# Side chains at the interface of a minibinder and a hydrogenase maturation protease

A loop phenylalanine, cradled by both ends of a two-helix minibinder, marked the binding site on this hydrogenase maturation protease from Chloroflexota. Nothing was measured at the bench: all structures were predicted, and each effect was judged from the computed interface.

Target sequence: MAGDTTLIIGLGNPILGDDGVGWVIAQKLKKRFASKSNLEFEFLSLGGLSLMERLTGYQNVILIDAISSGKHPKGEVVSFPLSAMPDLTAGHTSSSHDTSLRNALNVGRSMNICLPKDEDILIVAVEAANVYDFSEELTPPVASAVPVAVNLVMNLISKMYKGEKYGIHRNAPSLPVLQPSHRRPIQSNRHDR

Starting binder, 63 residues: MNAEELRALLKAVKEEGDAVFGRMVAAGDDPLVIFRVYSGYEREVKSIYKQLYEVEDRLRRAA

A model of the two together, with the target as the first chain:
Amino acid sequence: MAGDTTLIIGLGNPILGDDGVGWVIAQKLKKRFASKSNLEFEFLSLGGLSLMERLTGYQNVILIDAISSGKHPKGEVVSFPLSAMPDLTAGHTSSSHDTSLRNALNVGRSMNICLPKDEDILIVAVEAANVYDFSEELTPPVASAVPVAVNLVMNLISKMYKGEKYGIHRNAPSLPVLQPSHRRPIQSNRHDR
Amino acid sequence: MNAEELRALLKAVKEEGDAVFGRMVAAGDDPLVIFRVYSGYEREVKSIYKQLYEVEDRLRRAA
Repeated sequence: MAGDTTLIIGLGNPILGDDGVGWVIAQKLKKRFASKSNLEFEFLSLGGLSLMERLTGYQNVILIDAISSGKHPKGEVVSFPLSAMPDLTAGHTSSSHDTSLRNALNVGRSMNICLPKDEDILIVAVEAANVYDFSEELTPPVASAVPVAVNLVMNLISKMYKGEKYGIHRNAPSLPVLQPSHRRPIQSNRHDR
Repeated sequence: MNAEELRALLKAVKEEGDAVFGRMVAAGDDPLVIFRVYSGYEREVKSIYKQLYEVEDRLRRAA
């Protein structure tokens, strides 16, 4: 079963408005699961190759990010495995964010880097209202999504421990289609400035 | 550079980096070459983020 560590990553930039929501959600989860040794929390602002490198050696990953698709109500929370990305982009464009991570994983695998399978990388995304605002504040609809996203991630964590991956993955393709985030993480804001 | 200019530069660098990355992957280029080229773009993004944090810090102190 999954006796391995699950890596939970808050993606985004906390000074670019709603782009910081992934960090907010991950910080709340980190506080809630502070004593759990099989959960690890990271905060990143860089995607692509930097993100791929942080996944090295993990089997199970949850990525928490903002999306700016224009296709969902602001603050809507969706989740899906990365393996569902081709199906989700069939009628909607996902050009930079999704392509960069998938490309980075393919490059890493071609270099024999030990990386999780696409089906074991779960994305939890919040439809952002404003990701260009130079602000540390979330807009009201995105702020209201934080407890919803926290509960969703807690459910995902519970199902991973019970080995129920197939149920969650089978439902993700019927959820809203996502557009890639045009946000780019840079570095963790925990203690490593 | 002000925050507006930095955000515009950030978008431009990210878009160029992702386009180059996608083109090199599609062309079947050497993974090490792809890694080195794209890492250069990621370093530039990191530098822009650092400058944004410095601008935010100055504005916070001025308030």

That phenylalanine, target F134, lay at one end of the site with Y132 and E136. Target residues S45 to S50 formed the middle, and a helical face from S100 to M111 the other end. Each trial substituted binder residues in the best design so far and was compared with that design.

## The central loop and the helical face

Trial 1 made K14L+V45Y, one substitution in each helix, and the predicted effect was strongly negative. Binder K14 had made no stable contact, while V45 had rested against target L46. The variant could not be placed reliably. Tyrosine may have been too bulky there, but neither substitution was tried alone.

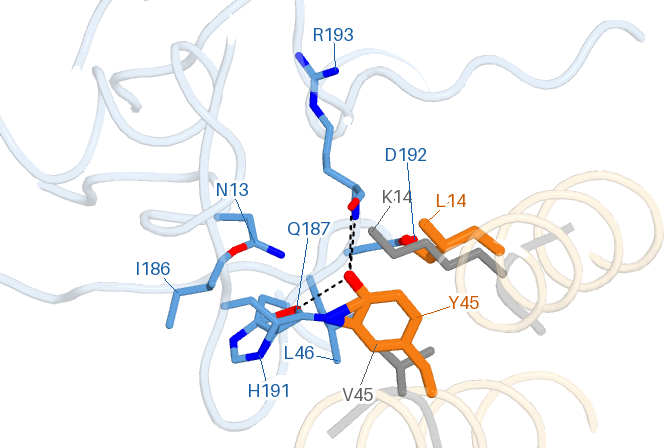
V45Y and K14L with target residues including N13 and L46; old side chains are gray, new ones orange and target residues blue. Dashes in these pictures mark polar contacts in a single prediction; the discussion ignores those that don't recur across predictions.

In trial 2, F21L+V55W made binding far less likely, by the model. F21 in helix 1 had nestled among target L49, S100, N103, A104 and V107, and V55 in helix 2 had touched target F134. No dependable pose emerged, so an underfilled pocket and crowding at F134 both remained possible causes.

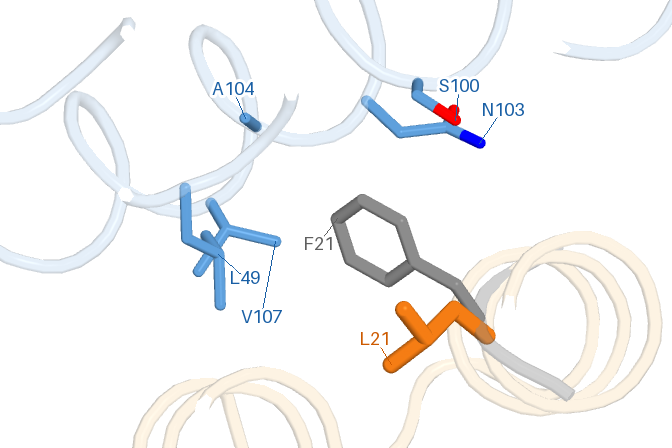
F21L, laid onto the earlier pose, among target L49, S100, N103, A104 and V107.

E42I, in trial 3, was predicted to be severely damaging. From helix 2, E42 had hydrogen-bonded to the backbone of target L49 and S50 and to the S50 side chain. A carboxylate suits such a spot at the start of a helix, where backbone amides lack partners. Isoleucine cannot make these bonds, which probably explained why the model found no convincing placement.

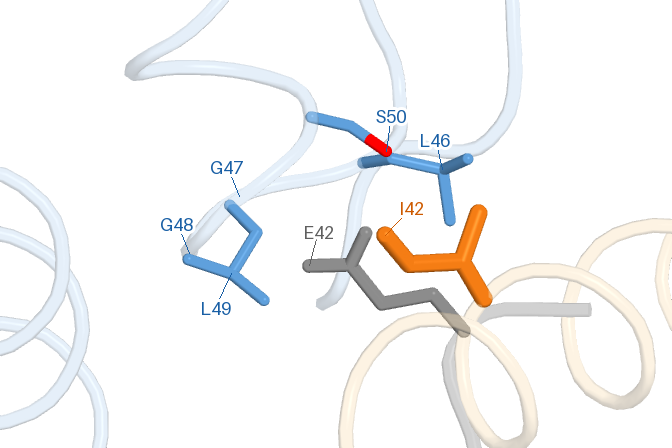
E42I, laid onto the earlier pose, beside target L46 to S50.

Trial 4 gave F21W, expected to be a much weaker binder. The pose became uncertain, suggesting that the hollow between target L49 and the S100 to V107 stretch, which had held phenylalanine, could not accommodate the larger indole.

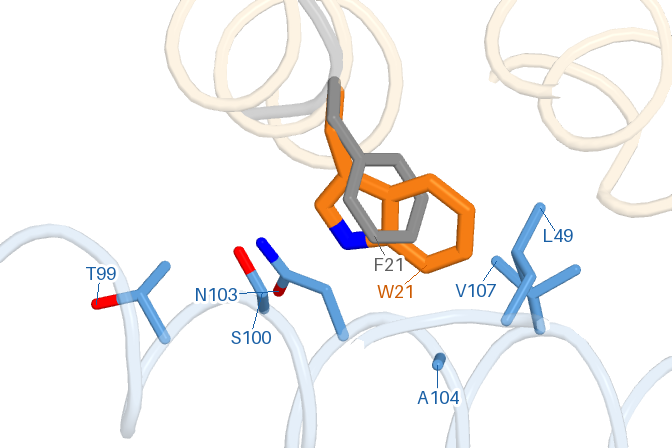
F21W, laid onto the earlier pose, near target L49, S100, N103, A104 and V107.

With F35H+Y38H in trial 5, the modelled interface deteriorated sharply. Both helix 2 rings had lain against target L49, with F35 also reaching target E53 and Y38 target G48. Polar histidines may have covered the leucine poorly, though there was no reliable pose to confirm this or to separate their effects.

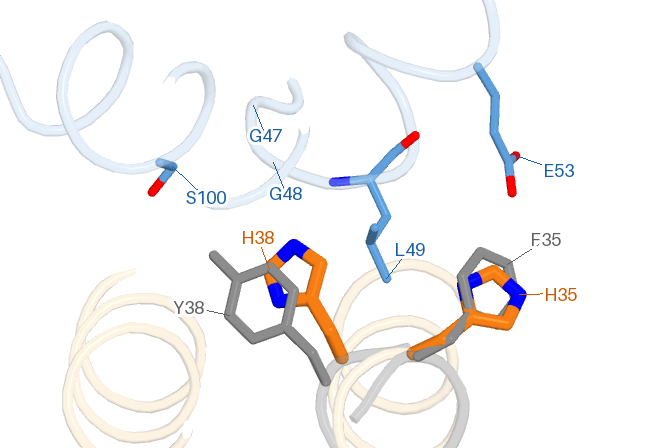
Y38H and F35H with target G47, G48, L49, E53 and S100.

## The Y132 loop and the surfaces along the binder

Trial 6 introduced R7V+K46E, and the predicted effect was strongly positive. R7 in helix 1 had touched target L16 and F134 and hydrogen-bonded to the Y132 backbone, whereas valine simply sat against Y132. In helix 2, E46 settled against target L46, which lysine had only grazed. A compact nonpolar group may have suited the aromatic loop better, although this trial alone could not assign the credit. Binder E56 lost target I15 and binder L59 lost target F134. Both substitutions were carried forward.

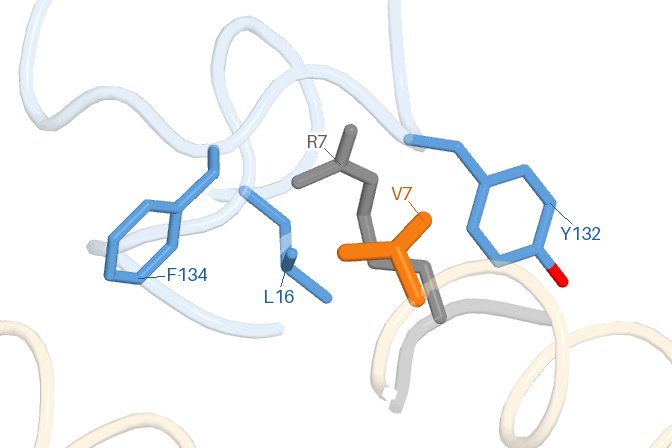
R7V beside target L16, Y132 and F134.

Y49V, in trial 7, was expected to be a weaker binder. The helix 2 tyrosine had spanned target N13, S45 and L46 and hydrogen-bonded to the S45 backbone. Valine reached only N13, so it was probably too short, and it offered no polar tip.

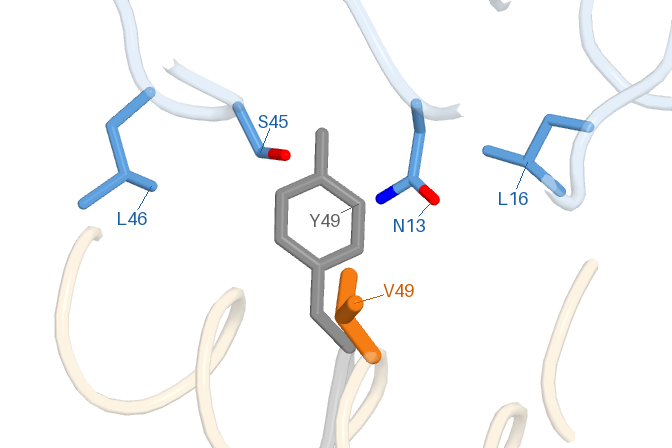
Y49V with target N13, L16, S45 and L46.

Trial 8 combined K11R+F21M in helix 1 and was predicted to be tolerated, with no gain to carry forward. Arginine touched target Y132 as lysine had. Methionine kept target S100, N103 and A104 but lost L49 and V107, and binder D18 lost its hydrogen bond to S100. A flexible nonpolar chain apparently filled enough of the hollow.

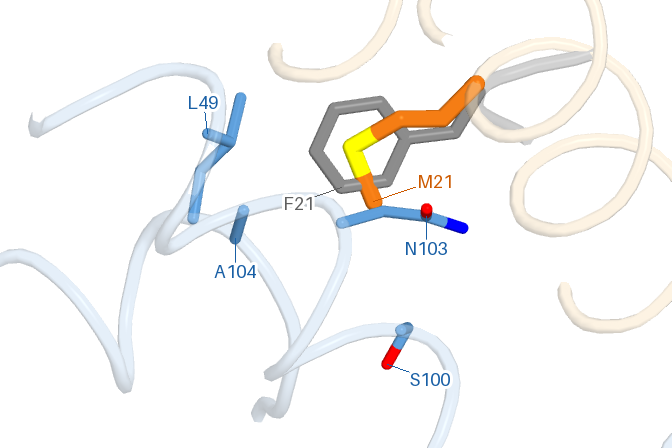
F21M, with the old binder laid onto the new pose, among target L49, S100, N103 and A104.

After L10M in trial 9, the modelled interface deteriorated. Either helix 1 residue leaned on target Y132, so the local contacts did not explain the result. Farther away, binder Y49 lost its hydrogen bond to the target S45 backbone.

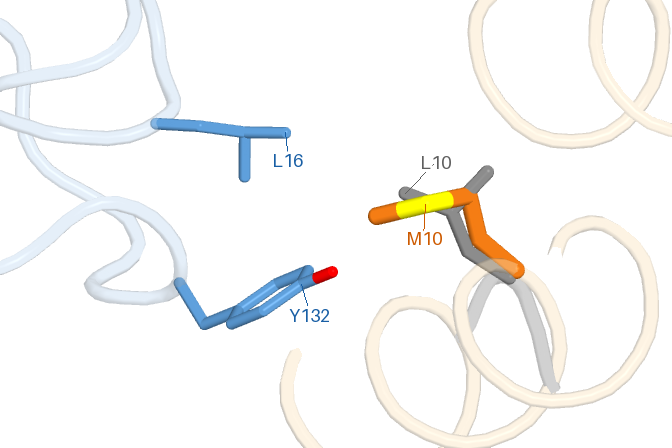
L10M, with the old binder laid onto the new pose, beside target L16 and Y132.

## Helix 2 against target L49 and E136

Trial 10, E42D+R60Y, had a negative predicted effect. The shorter aspartate touched target L46 and still hydrogen-bonded to S50, but lost the backbone bonds to L49 and S50. Tyrosine gave up the salt bridge from R60 to target E136 and found no lasting partner. Either loss could have mattered.

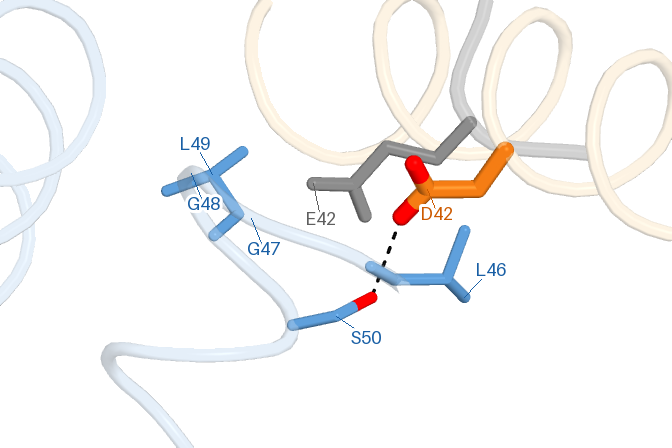
E42D beside target L46, G47, G48, L49 and S50.

In trial 11, F35V+E56R was predicted to be advantageous. Valine stayed against target L49 while losing target E53. Binder E56 had held a negative charge near target E136, whereas arginine formed a salt bridge with it and also lay against target I15 and F134. Turning repulsion into attraction was a plausible reason, though it was not isolated. The pair became part of the best design so far.

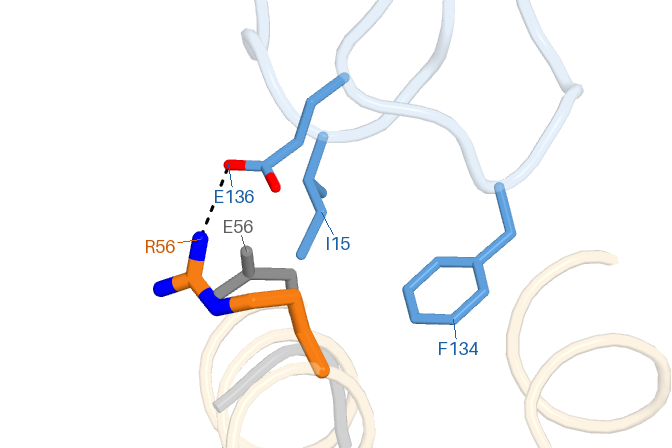
E56R with target I15, F134 and E136.

K11R+V35I, in trial 12, left binding about as likely as before, by the model. Arginine again kept the contact with target Y132. Isoleucine reached target V107 and M111 as well as L49, but binder F21 lost V107, perhaps an even trade. Neither substitution was kept.

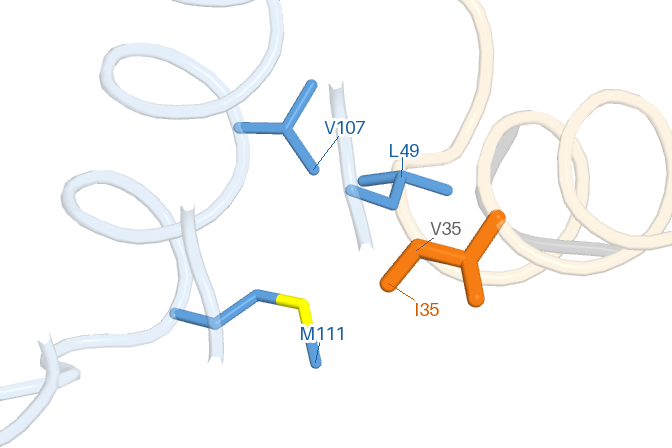
V35I among target L49, V107 and M111.

Trial 13 made Y38K, and the modelled interface improved. Tyrosine had touched target G48 and L49 and hydrogen-bonded to target S100, while lysine retained only L49. Binder E42 now lay against G48, hinting that removing the ring let it settle. Still, binder I34 lost target V107 and binder L52 lost target I15, so the contacts explained the gain poorly. Y38K was carried forward.

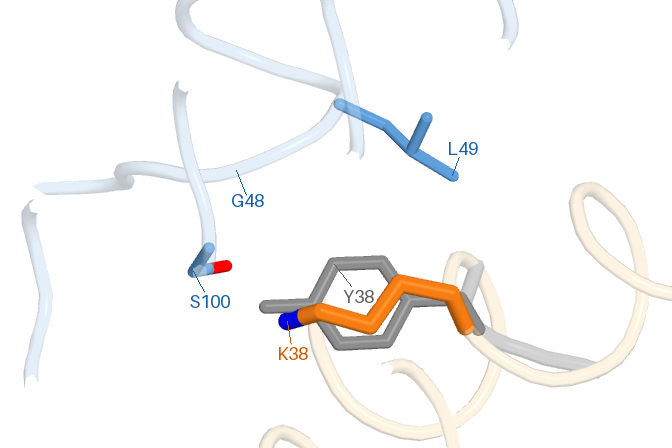
Y38K with target G48, L49 and S100.

V35R+E42N, in trial 14, was expected to be a far weaker binder. Arginine touched target L49 and M111 and gained a salt bridge with target E53. Asparagine, however, only brushed target L46, L49 and S50, making none of the glutamate's hydrogen bonds, and binder D18 lost its bond to target S100. Given trial 3, position 42 was the likelier cause.

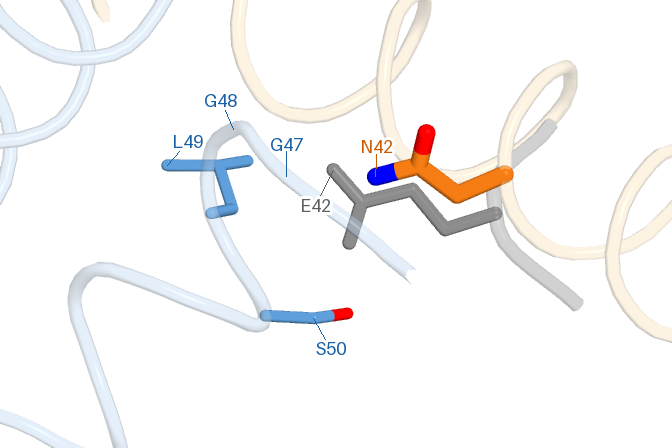
E42N beside target G47, G48, L49 and S50.

## Helix 2 across the S45 and F134 loops

Trial 15 restored the starting lysine with E46K, and the predicted effect was neutral. Both side chains rested on target L46, so charge seemed unimportant here. This pointed to R7V as the main contributor in trial 6, although the surrounding design had since changed. E46 stayed.

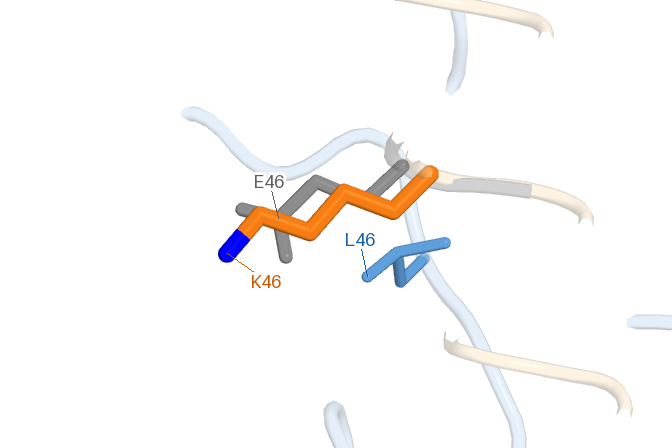
E46K against target L46.

In trial 16, L52F+R60E was predicted to be highly damaging. Phenylalanine added target I15 to the leucine's contact with target F134, while glutamate lost the salt bridge to target E136 and had no steady partner. The binder shifted, and its D18 and Y49 lost their hydrogen bonds to the target. Extra bulk, an acid near E136, or both may have displaced it.

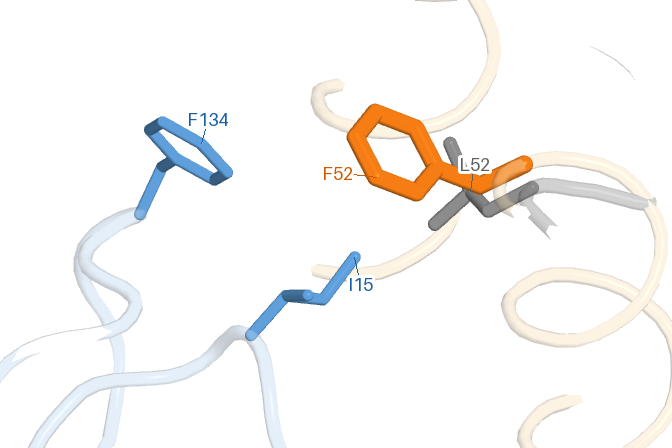
L52F, with the old binder laid onto the new pose, beside target I15 and F134.

Y49Q, in trial 17, was predicted to be tolerated, and was not adopted. Glutamine lost the ring's packing against target N13, S45 and L46 but kept the hydrogen bond to the S45 backbone. Set beside Y49V, this suggested that reaching the backbone mattered more than being aromatic.

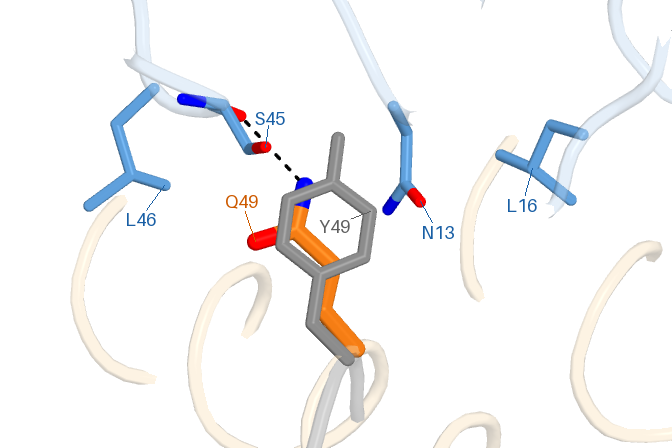
Y49Q with target N13, L16, S45 and L46.

## The whole interface

The best design overall came from trial 13 and carried R7V+F35V+Y38K+K46E+E56R. Its interface was predicted with confidence, and it was expected to be a much stronger binder than the start.

Final binder: MNAEELVALLKAVKEEGDAVFGRMVAAGDDPLVIVRVKSGYEREVESIYKQLYEVRDRLRRAA

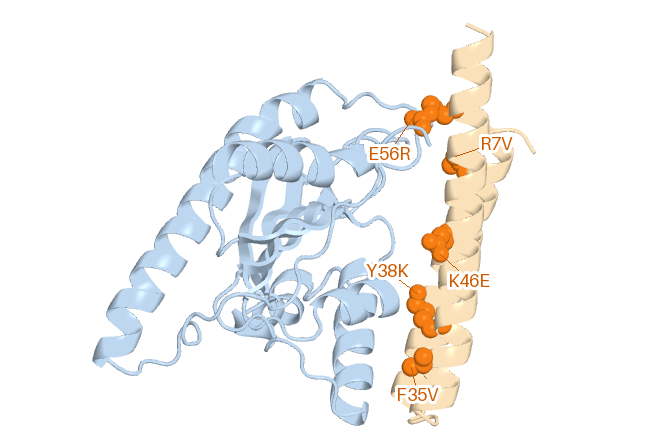
The final complex, with the target pale blue, the binder pale orange and side chains that differ from the start as orange spheres.

In the middle of the site, the predictions favored glutamate at binder position 42, bonded to target L49 and S50, and a long hydrogen-bonding side chain at 49, tyrosine or glutamine, reaching the target S45 backbone. On the helical face they favored phenylalanine at 21, with methionine tolerated. Target L49 needed no rings at binder 35 and 38: valine or isoleucine served at the first, and lysine outranked tyrosine at the second.

At the aromatic loop, the favored design set V7 and L10 against target Y132, L52 and V55 against target F134, and R56 and R60 against target E136. The predictions argued against replacing E42, and against tryptophan at 21, methionine at 10 and valine at 49. Less certainly, since these came only in pairs, they disfavored large aromatics at 45, 52 and 55, leucine at 21, histidines at 35 and 38, and loss of the positive charge at 60.